Q: How does an antibody grip a site where greasy side chains lie among lysines, acids and polar backbone groups? The target is an archaeal peptidyl-prolyl cis-trans isomerase C, and the binder is an antibody Fv.

Target sequence: MVKSVNAAHILVNKEDDAKKIMDRLEKGEDFEALAKRFSKCPSGKKGGNLGWFGKGDMVREFDEACFNGKKGDVIGPVKTEFGYHVILIKDQK

Starting binder: VH: QITLKESGPTLVKPTQTLTLTCTFSGFSLTSARIEISWIRQPPGKALEWLASIDGEDIKGNNPSLKSRLTVTKDTSKNQVVLTMTNMDPVDTATYYCARTVDRGGDQLASDIWGQGTLVTVSS VL: DIQMTQSPSSLSTSVGDRVTITCRASQDISLWLAWYQQKPGKAPKLLIYAAYKLQSGVASRFSGSGSGTDFTFTISSLQPEDVATYFCQQMLSTPRTFGQGTKLEIK

The two are predicted to dock like this:
């Protein structure tokens, strides 16, 4: 059972923008560079890094996406009250 | 039990360098999710955010004070150090350190504060 | 830098009254705002994070609302122990600026 996830995210206002970011990631663009450029959230300037967190530490939709994923996954768009997230699972333990 | 405590000189002369240490316990500063922030408050005035450092060594500085501020950490000692150069009487304030934590999905807040230390800058 | 304009600067009202304090951000900060209570000689205490979420152990008479640029902090029924100065803080970007504070007193 996964107890902790290390993740990063990019938050944008529009679903289409999140989908475009996912396409760019699939083409090999750097996640941290895209986060610094496009993310609308506080962690954007840190390349979207959230660090390690436990189950229940995040809003429900985000938490479920992260704990159902696997290391290396890019998950999204994930809708929350903040907008649309593109999530990278960096590690898990 | 999470605690933070500021320590350092309470009286500094103009032009001297202030060094304050925030010693914390009950958590580790090893994750980007957690940062230590320095905030000051001149007597009877508003809070002013100064600087921060997170568990991955990412730093923030108030641009108006940027050239005067240095923040560093010693993870093995659970300490964060603020250095502020060229002190002036207008820098007289209570200096706080606080834990700023992501409550989930970038929901940042300073949830635990130290008691603060008054630093007076006077001849 | 994001400017936080808090109003009123001071407020004097009666026990049991509803108290409303506002913060306006100079740019869209979505929900990334916190509210703090500070009693004389003490460090600030977190009351509300993410604009509306109540910190653990904080009385339910405290609440927050708003998003974007306009935020409201409310005490539904003022108690004697609520005499304090209240601050908002934007959490979107550094410097994580504070409002100037609202001093709350009981008349």

A: It has to cover nonpolar surface without stranding polar groups away from water or a partner. The structures here are computed, and every effect on binding is a model's judgment of the predicted interface, not a measurement. H: and L: mark the binder's heavy and light chains, and residues without a prefix belong to the target. Numbering runs sequentially along each chain, not by an antibody scheme.

Q: Call the best design so far the reference, beginning with the starting binder. What does H:R33Y + L:W32V do?

A: H:R33 makes a backbone-to-backbone hydrogen bond with L50, while L:W32 covers L11, C41, P42 and F82. The design ranks about the same, so the reference stays. The tyrosine keeps the backbone bond, lies against L50, F53 and M58, and hydrogen-bonds to D57, but the valine reaches only P42. A gain may be offsetting a loss.

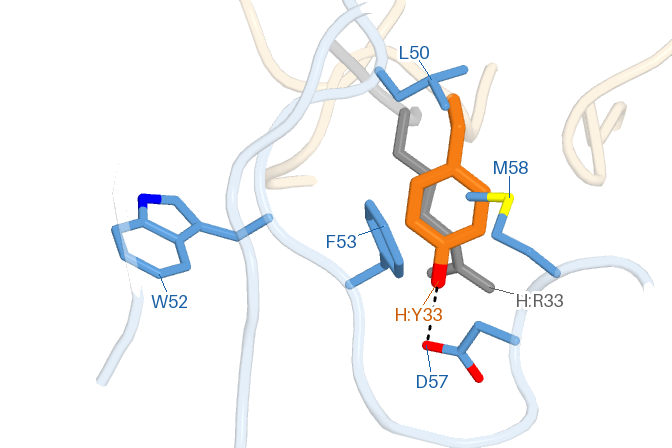
H:R33Y is shown with the old side chain gray, the new one orange, and target L50, F53, D57 and M58 blue. Only one of the repeated predictions is pictured each time, with dashes for its possible hydrogen bonds; the text counts only contacts that most of the models share.

Q: What about H:I58F, in CDR-H2?

A: The isoleucine rests against K46. Predicted affinity increases greatly, and this design becomes the reference. The phenylalanine spans K45 and K46, and elsewhere H:R33 gains a salt bridge to D57. Lysine has a long hydrocarbon stem below its charge, and a broad ring probably covers these stems better.

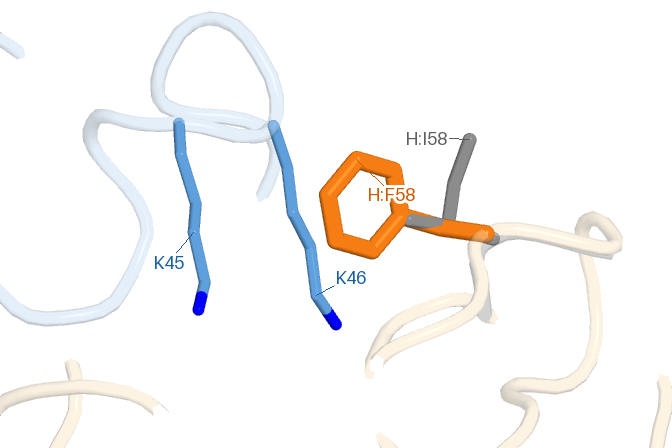
H:I58F is shown beside target K45 and K46.

Q: And H:E56S, in the same loop?

A: In the reference, H:E56 hydrogen-bonds to N49. The substitution ranks lower and is dropped. Serine makes no lasting contact with the target, probably because it is too short to reach the N49 amide.

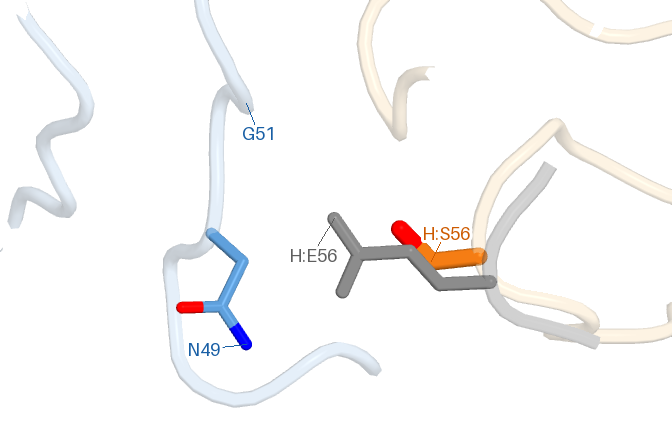
H:E56S appears with target N49 and G51.

Q: How does L:L92W fare?

A: This CDR-L3 leucine sits against C41 and P42. The design ranks far worse, so leucine stays. The prediction cannot place the binder reliably, leaving no new contacts to interpret. The indole may simply be too bulky for the space.

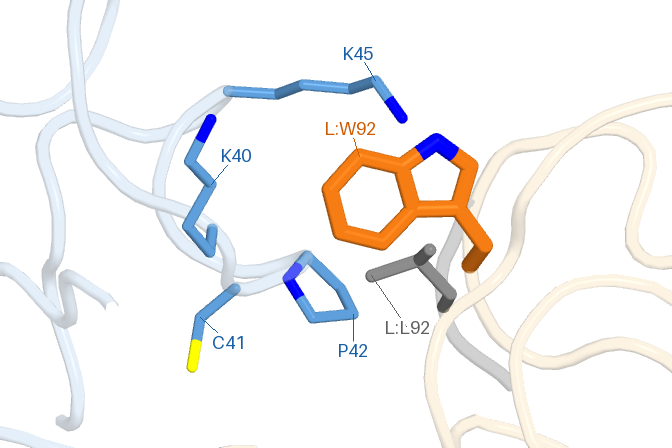
L:L92W is drawn with target K40, C41, P42 and K45.

Q: What happens with H:E56N?

A: It replaces the glutamate that bonds to N49, and it is predicted to diminish binding. Asparagine finds no stable partner, and H:R33 loses its bridge to D57. Serine and asparagine can both form hydrogen bonds, so glutamate's length, its charge or both seem to matter.

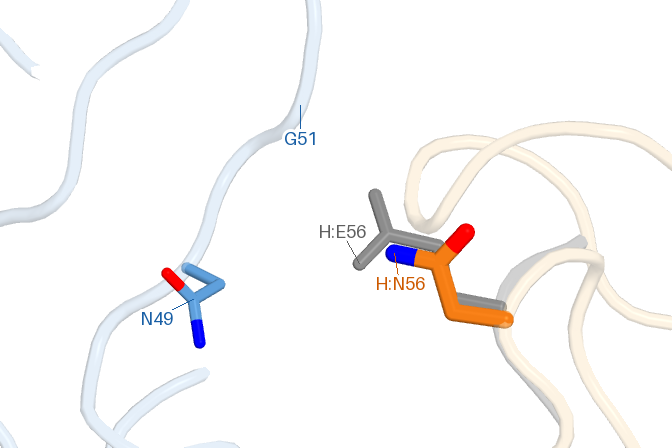
H:E56N is shown near target N49 and G51.

Q: What about L:R96K, in CDR-L3?

A: The arginine has no persistent contact with the target. The ranking is essentially unchanged, and the reference stays. Lysine makes no such contact either, so a swap that preserves the charge probably has little to disturb.

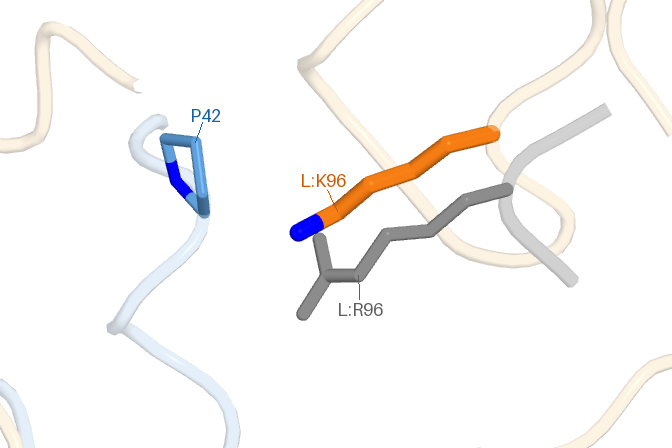
L:R96K appears with target P42.

Q: And H:S31F, in CDR-H1?

A: The serine only grazes G51 and W52. Predicted affinity decreases, so serine is kept. The new ring leans on W52 and H:E35 gains a salt bridge to K46, but H:R33 loses its hold on D57. Accommodating the ring may shift the loop at a net cost.

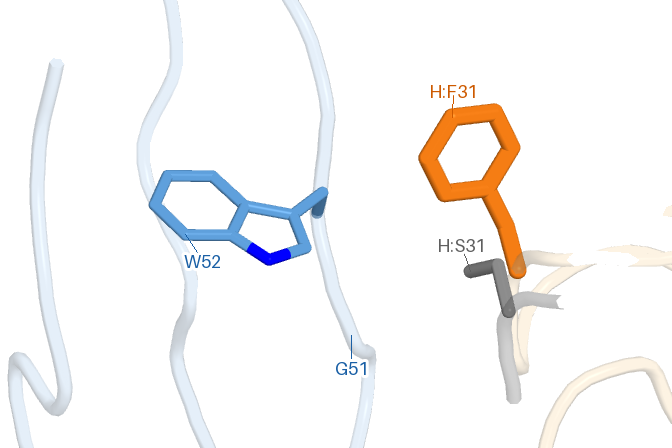
H:S31F is drawn beside target G51 and W52.

Q: What comes of H:F58I + L:L92T?

A: H:F58 covers K45 and K46, and L:L92 meets C41 and P42. The pair ranks far lower and is set aside. No dependable binding arrangement emerges. Restoring isoleucine undoes a large predicted gain and could explain the fall by itself, so the threonine's share is unknown.

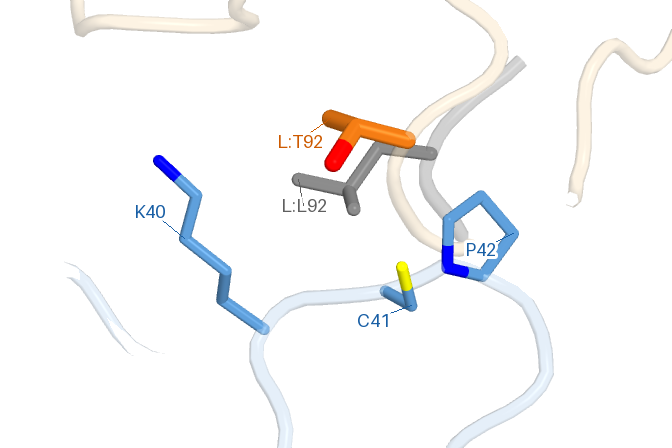
L:L92T is shown with target K40, C41 and P42.

Q: How about H:S31T?

A: Again the serine is just brushing G51 and W52. This design ranks level with the reference and is not adopted. Threonine hydrogen-bonds to the W52 backbone, perhaps merely replacing a bond to water. A small polar residue seems easier to accommodate here than phenylalanine.

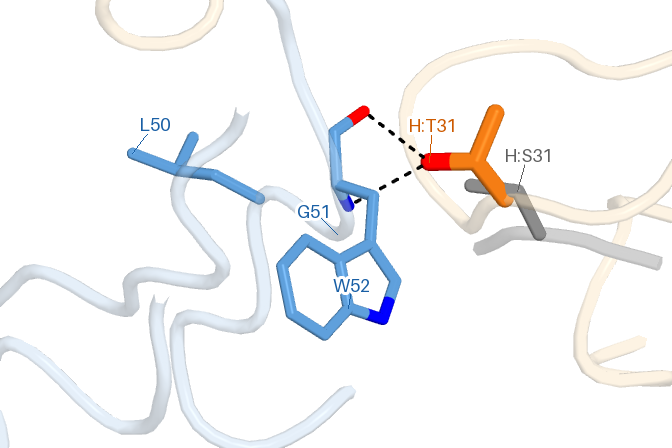
H:S31T appears alongside target L50, G51 and W52.

Q: What does H:A32Q + L:W32E do?

A: H:A32 bonds to K46 through its backbone, while L:W32 lies across L11, K40, C41, P42 and F82. Predicted affinity hardly moves, and neither substitution is kept. Glutamine retains the backbone bond and adds contact with N49 and L50, whereas glutamate touches only P42. Elsewhere, H:D106 gains packing against H9 and L50, but the H:R33 salt bridge and the H:E56 hydrogen bond disappear. These changes may roughly cancel.

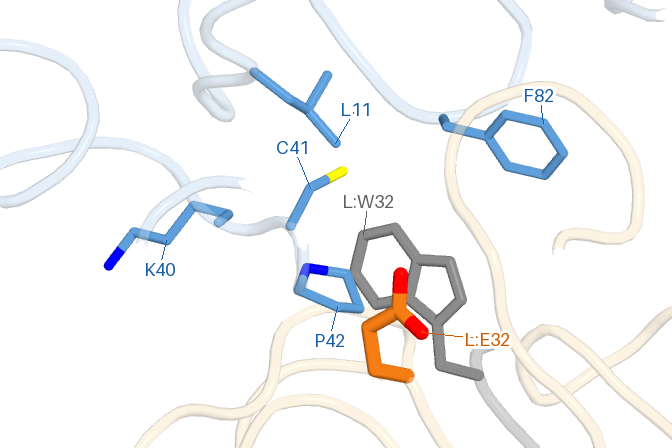
L:W32E is drawn with target L11, K40, C41, P42 and F82.

Q: And H:G105V, in CDR-H3?

A: The glycine makes only glancing contact with H9 and M58. Valine is predicted to boost binding, and it joins H:F58 in the new reference. Its side chain nestles against H9, M58, F62 and H85, while H:R33 shifts its packing from D57 to M58. Valine probably fills a largely nonpolar hollow that glycine leaves empty.

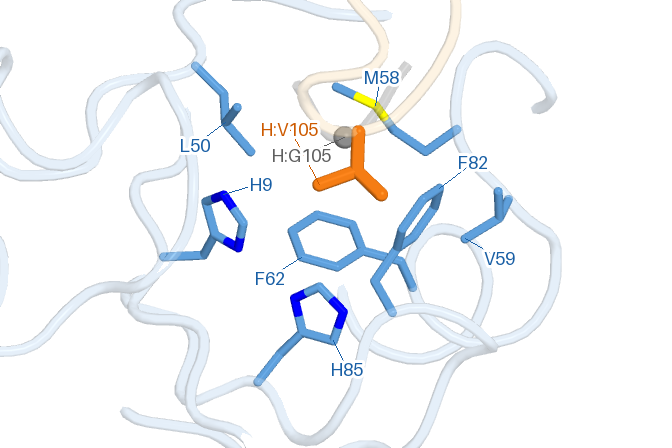
H:G105V is shown among target H9, M58, F62 and H85.

Q: What about H:R33K + L:L31W?

A: H:R33 now rests on M58, and L:L31, in CDR-L1, on F82. The design ranks neither better nor worse, so the reference holds. Lysine only skims L50, W52, F53 and M58. The new tryptophan stays on F82, joined by L:Y52, but L:W32 loses L11. The extra bulk appears to redistribute contact without improving it.

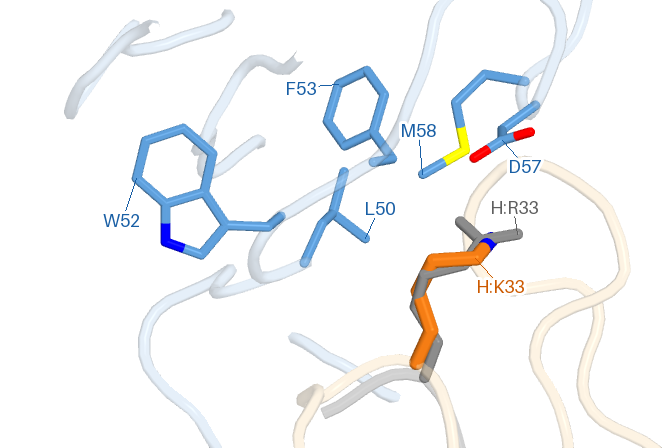
H:R33K appears with target L50, W52, F53 and M58.

Q: How does H:F58K + L:L92E compare?

A: The phenylalanine lies along K45 and K46, and the leucine against C41 and P42. Predicted affinity decreases sharply, and the pair is dropped. H:K58 touches only K46, L:E92 trades the leucine's packing for a salt bridge to K45, and L:W32 loses L11. The bridge apparently cannot repay the lost nonpolar contact, and a lysine among lysines may add repulsion. The cost cannot be assigned to either substitution alone.

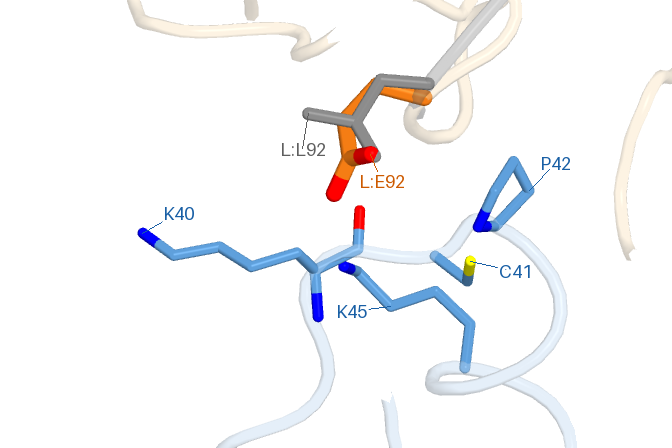
L:L92E is drawn near target C41, P42 and K45.

Q: What happens with H:A32Y?

A: The alanine's contact is its backbone hydrogen bond to K46. The ranking stays about where it is, and alanine remains. Tyrosine lies against K46 and N49, but the backbone bond goes, as do the contacts of H:R33 with M58, H:E56 with N49 and L:W32 with L11. The ring may displace as much as it adds.

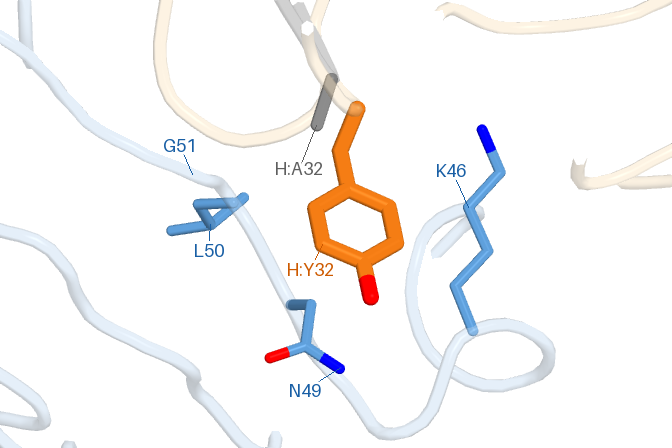
H:A32Y is shown beside target K46, N49, L50 and G51.

Q: And H:A32V + L:W32F?

A: H:A32 has that same bond to K46, and L:W32 spans L11, K40, C41, P42 and F82. This design ranks higher, and both substitutions enter the reference. Valine fits against K46, N49 and L50, while phenylalanine keeps the tryptophan's partners except K40. H:R33 leaves M58 to lie against L50 and bond to its backbone. Snugger packing around the valine is a plausible reason, but the credit belongs to the pair.

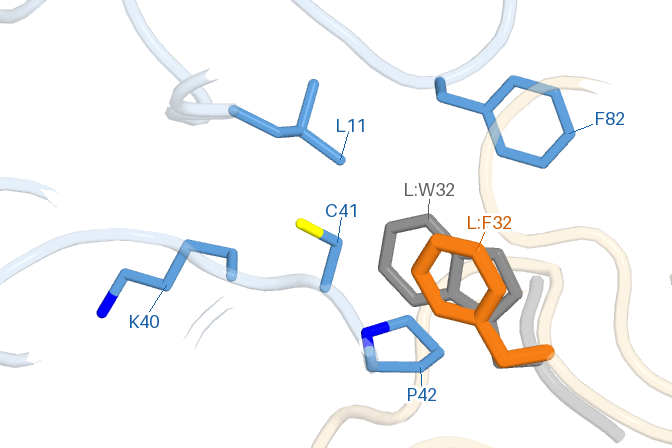
L:W32F appears with target L11, K40, C41, P42 and F82.

Q: What does L:S30D do?

A: This CDR-L1 serine is at the edge of contact with F82. Predicted binding is much the same, so serine stays. Aspartate rests against F82 but gains no salt bridge, and a carboxylate probably has little to offer a nonpolar ring.

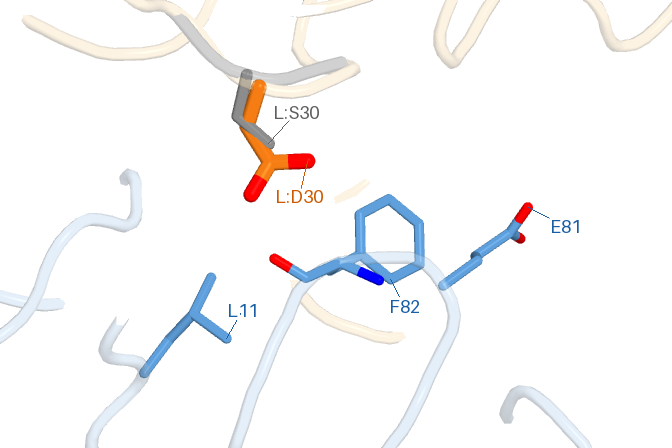
L:S30D is drawn with target L11, E81 and F82.

Q: How about H:R33H?

A: The arginine lies against L50 and hydrogen-bonds to its backbone. Histidine ranks worse and is not kept. It bonds to the backbones of L50 and W52 but gives up the L50 packing, and H:V32 loses N49. Lost packing may outweigh the added bond. However, lysine makes little contact here in a paired design that holds its rank, so the contacts explain this only partly.

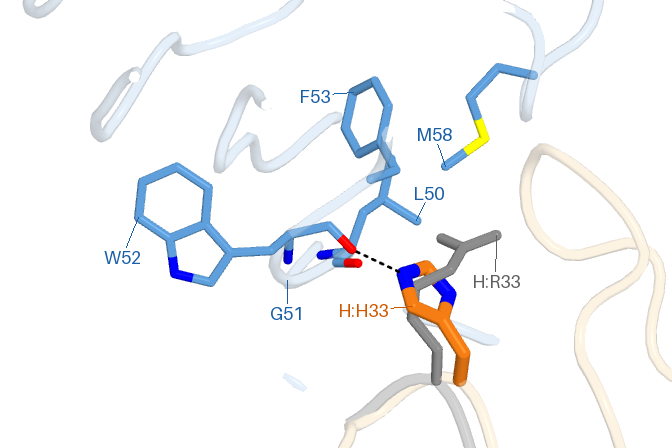
H:R33H is shown near target L50, G51 and W52.

Q: And L:F32M?

A: The ring covers L11, C41, P42 and F82. The design ranks on a par with the reference, which is retained. Methionine keeps only C41 and P42, suggesting that contact with L11 and F82 from this position is dispensable.

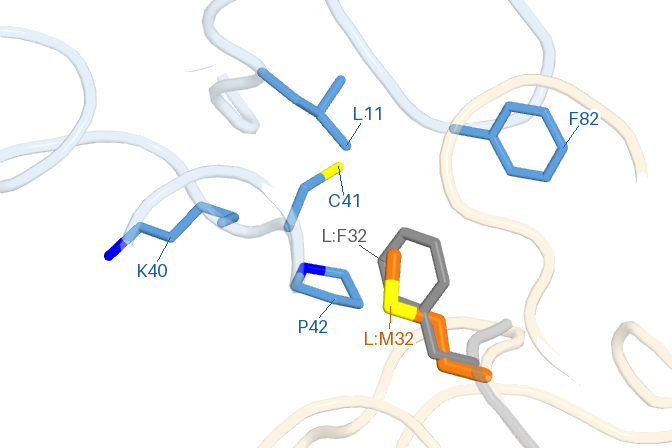
L:F32M appears alongside target L11, C41, P42 and F82.

Q: Which design ranks best overall?

A: It is the one carrying H:A32V + H:I58F + H:G105V + L:W32F. It ranks far higher than the starting binder, and its interface is predicted with confidence.

Its sequence: VH: QITLKESGPTLVKPTQTLTLTCTFSGFSLTSVRIEISWIRQPPGKALEWLASIDGEDFKGNNPSLKSRLTVTKDTSKNQVVLTMTNMDPVDTATYYCARTVDRGVDQLASDIWGQGTLVTVSS VL: DIQMTQSPSSLSTSVGDRVTITCRASQDISLFLAWYQQKPGKAPKLLIYAAYKLQSGVASRFSGSGSGTDFTFTISSLQPEDVATYFCQQMLSTPRTFGQGTKLEIK

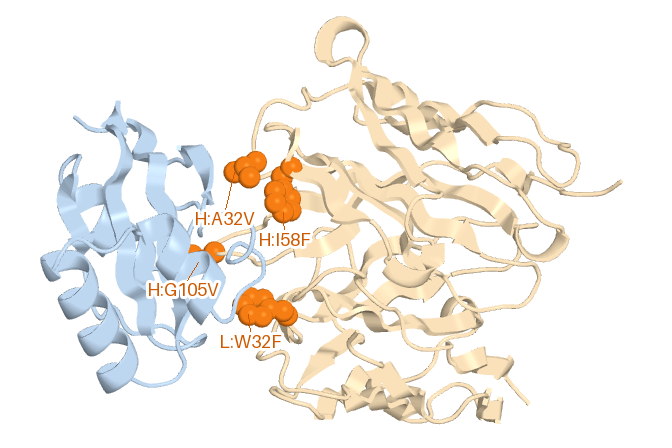
The whole complex is shown with the target pale blue, the binder pale orange, and side chains that differ from the start as orange spheres.

Q: So what does this target want from a binder?

A: The predictions favor nonpolar side chains sized to their surroundings. The clearest cases are an aromatic ring at H:58, across K45 and K46, and valine at H:105, against H9, M58 and F62. They also favor leucine at L:92, on C41 and P42, and valine at H:32 together with phenylalanine at L:32, although methionine serves about as well at the latter.

Among polar residues, they prefer the long side chains of H:E56, reaching N49, and H:R33, lying along L50. The modelled interface also includes salt bridges from H:E35 and H:D54 to K46, hydrogen bonds from H:D106 to H9 and S43, and polar contacts from L:Y52 and L:K53 to E81, though no substitution tests these.

The predictions argue against shorter neutral residues at H:56, histidine at H:33, phenylalanine at H:31, tryptophan at L:92, and placing charges at H:58 and L:92 together. An added contact often brings no predicted benefit when existing ones are lost along the way.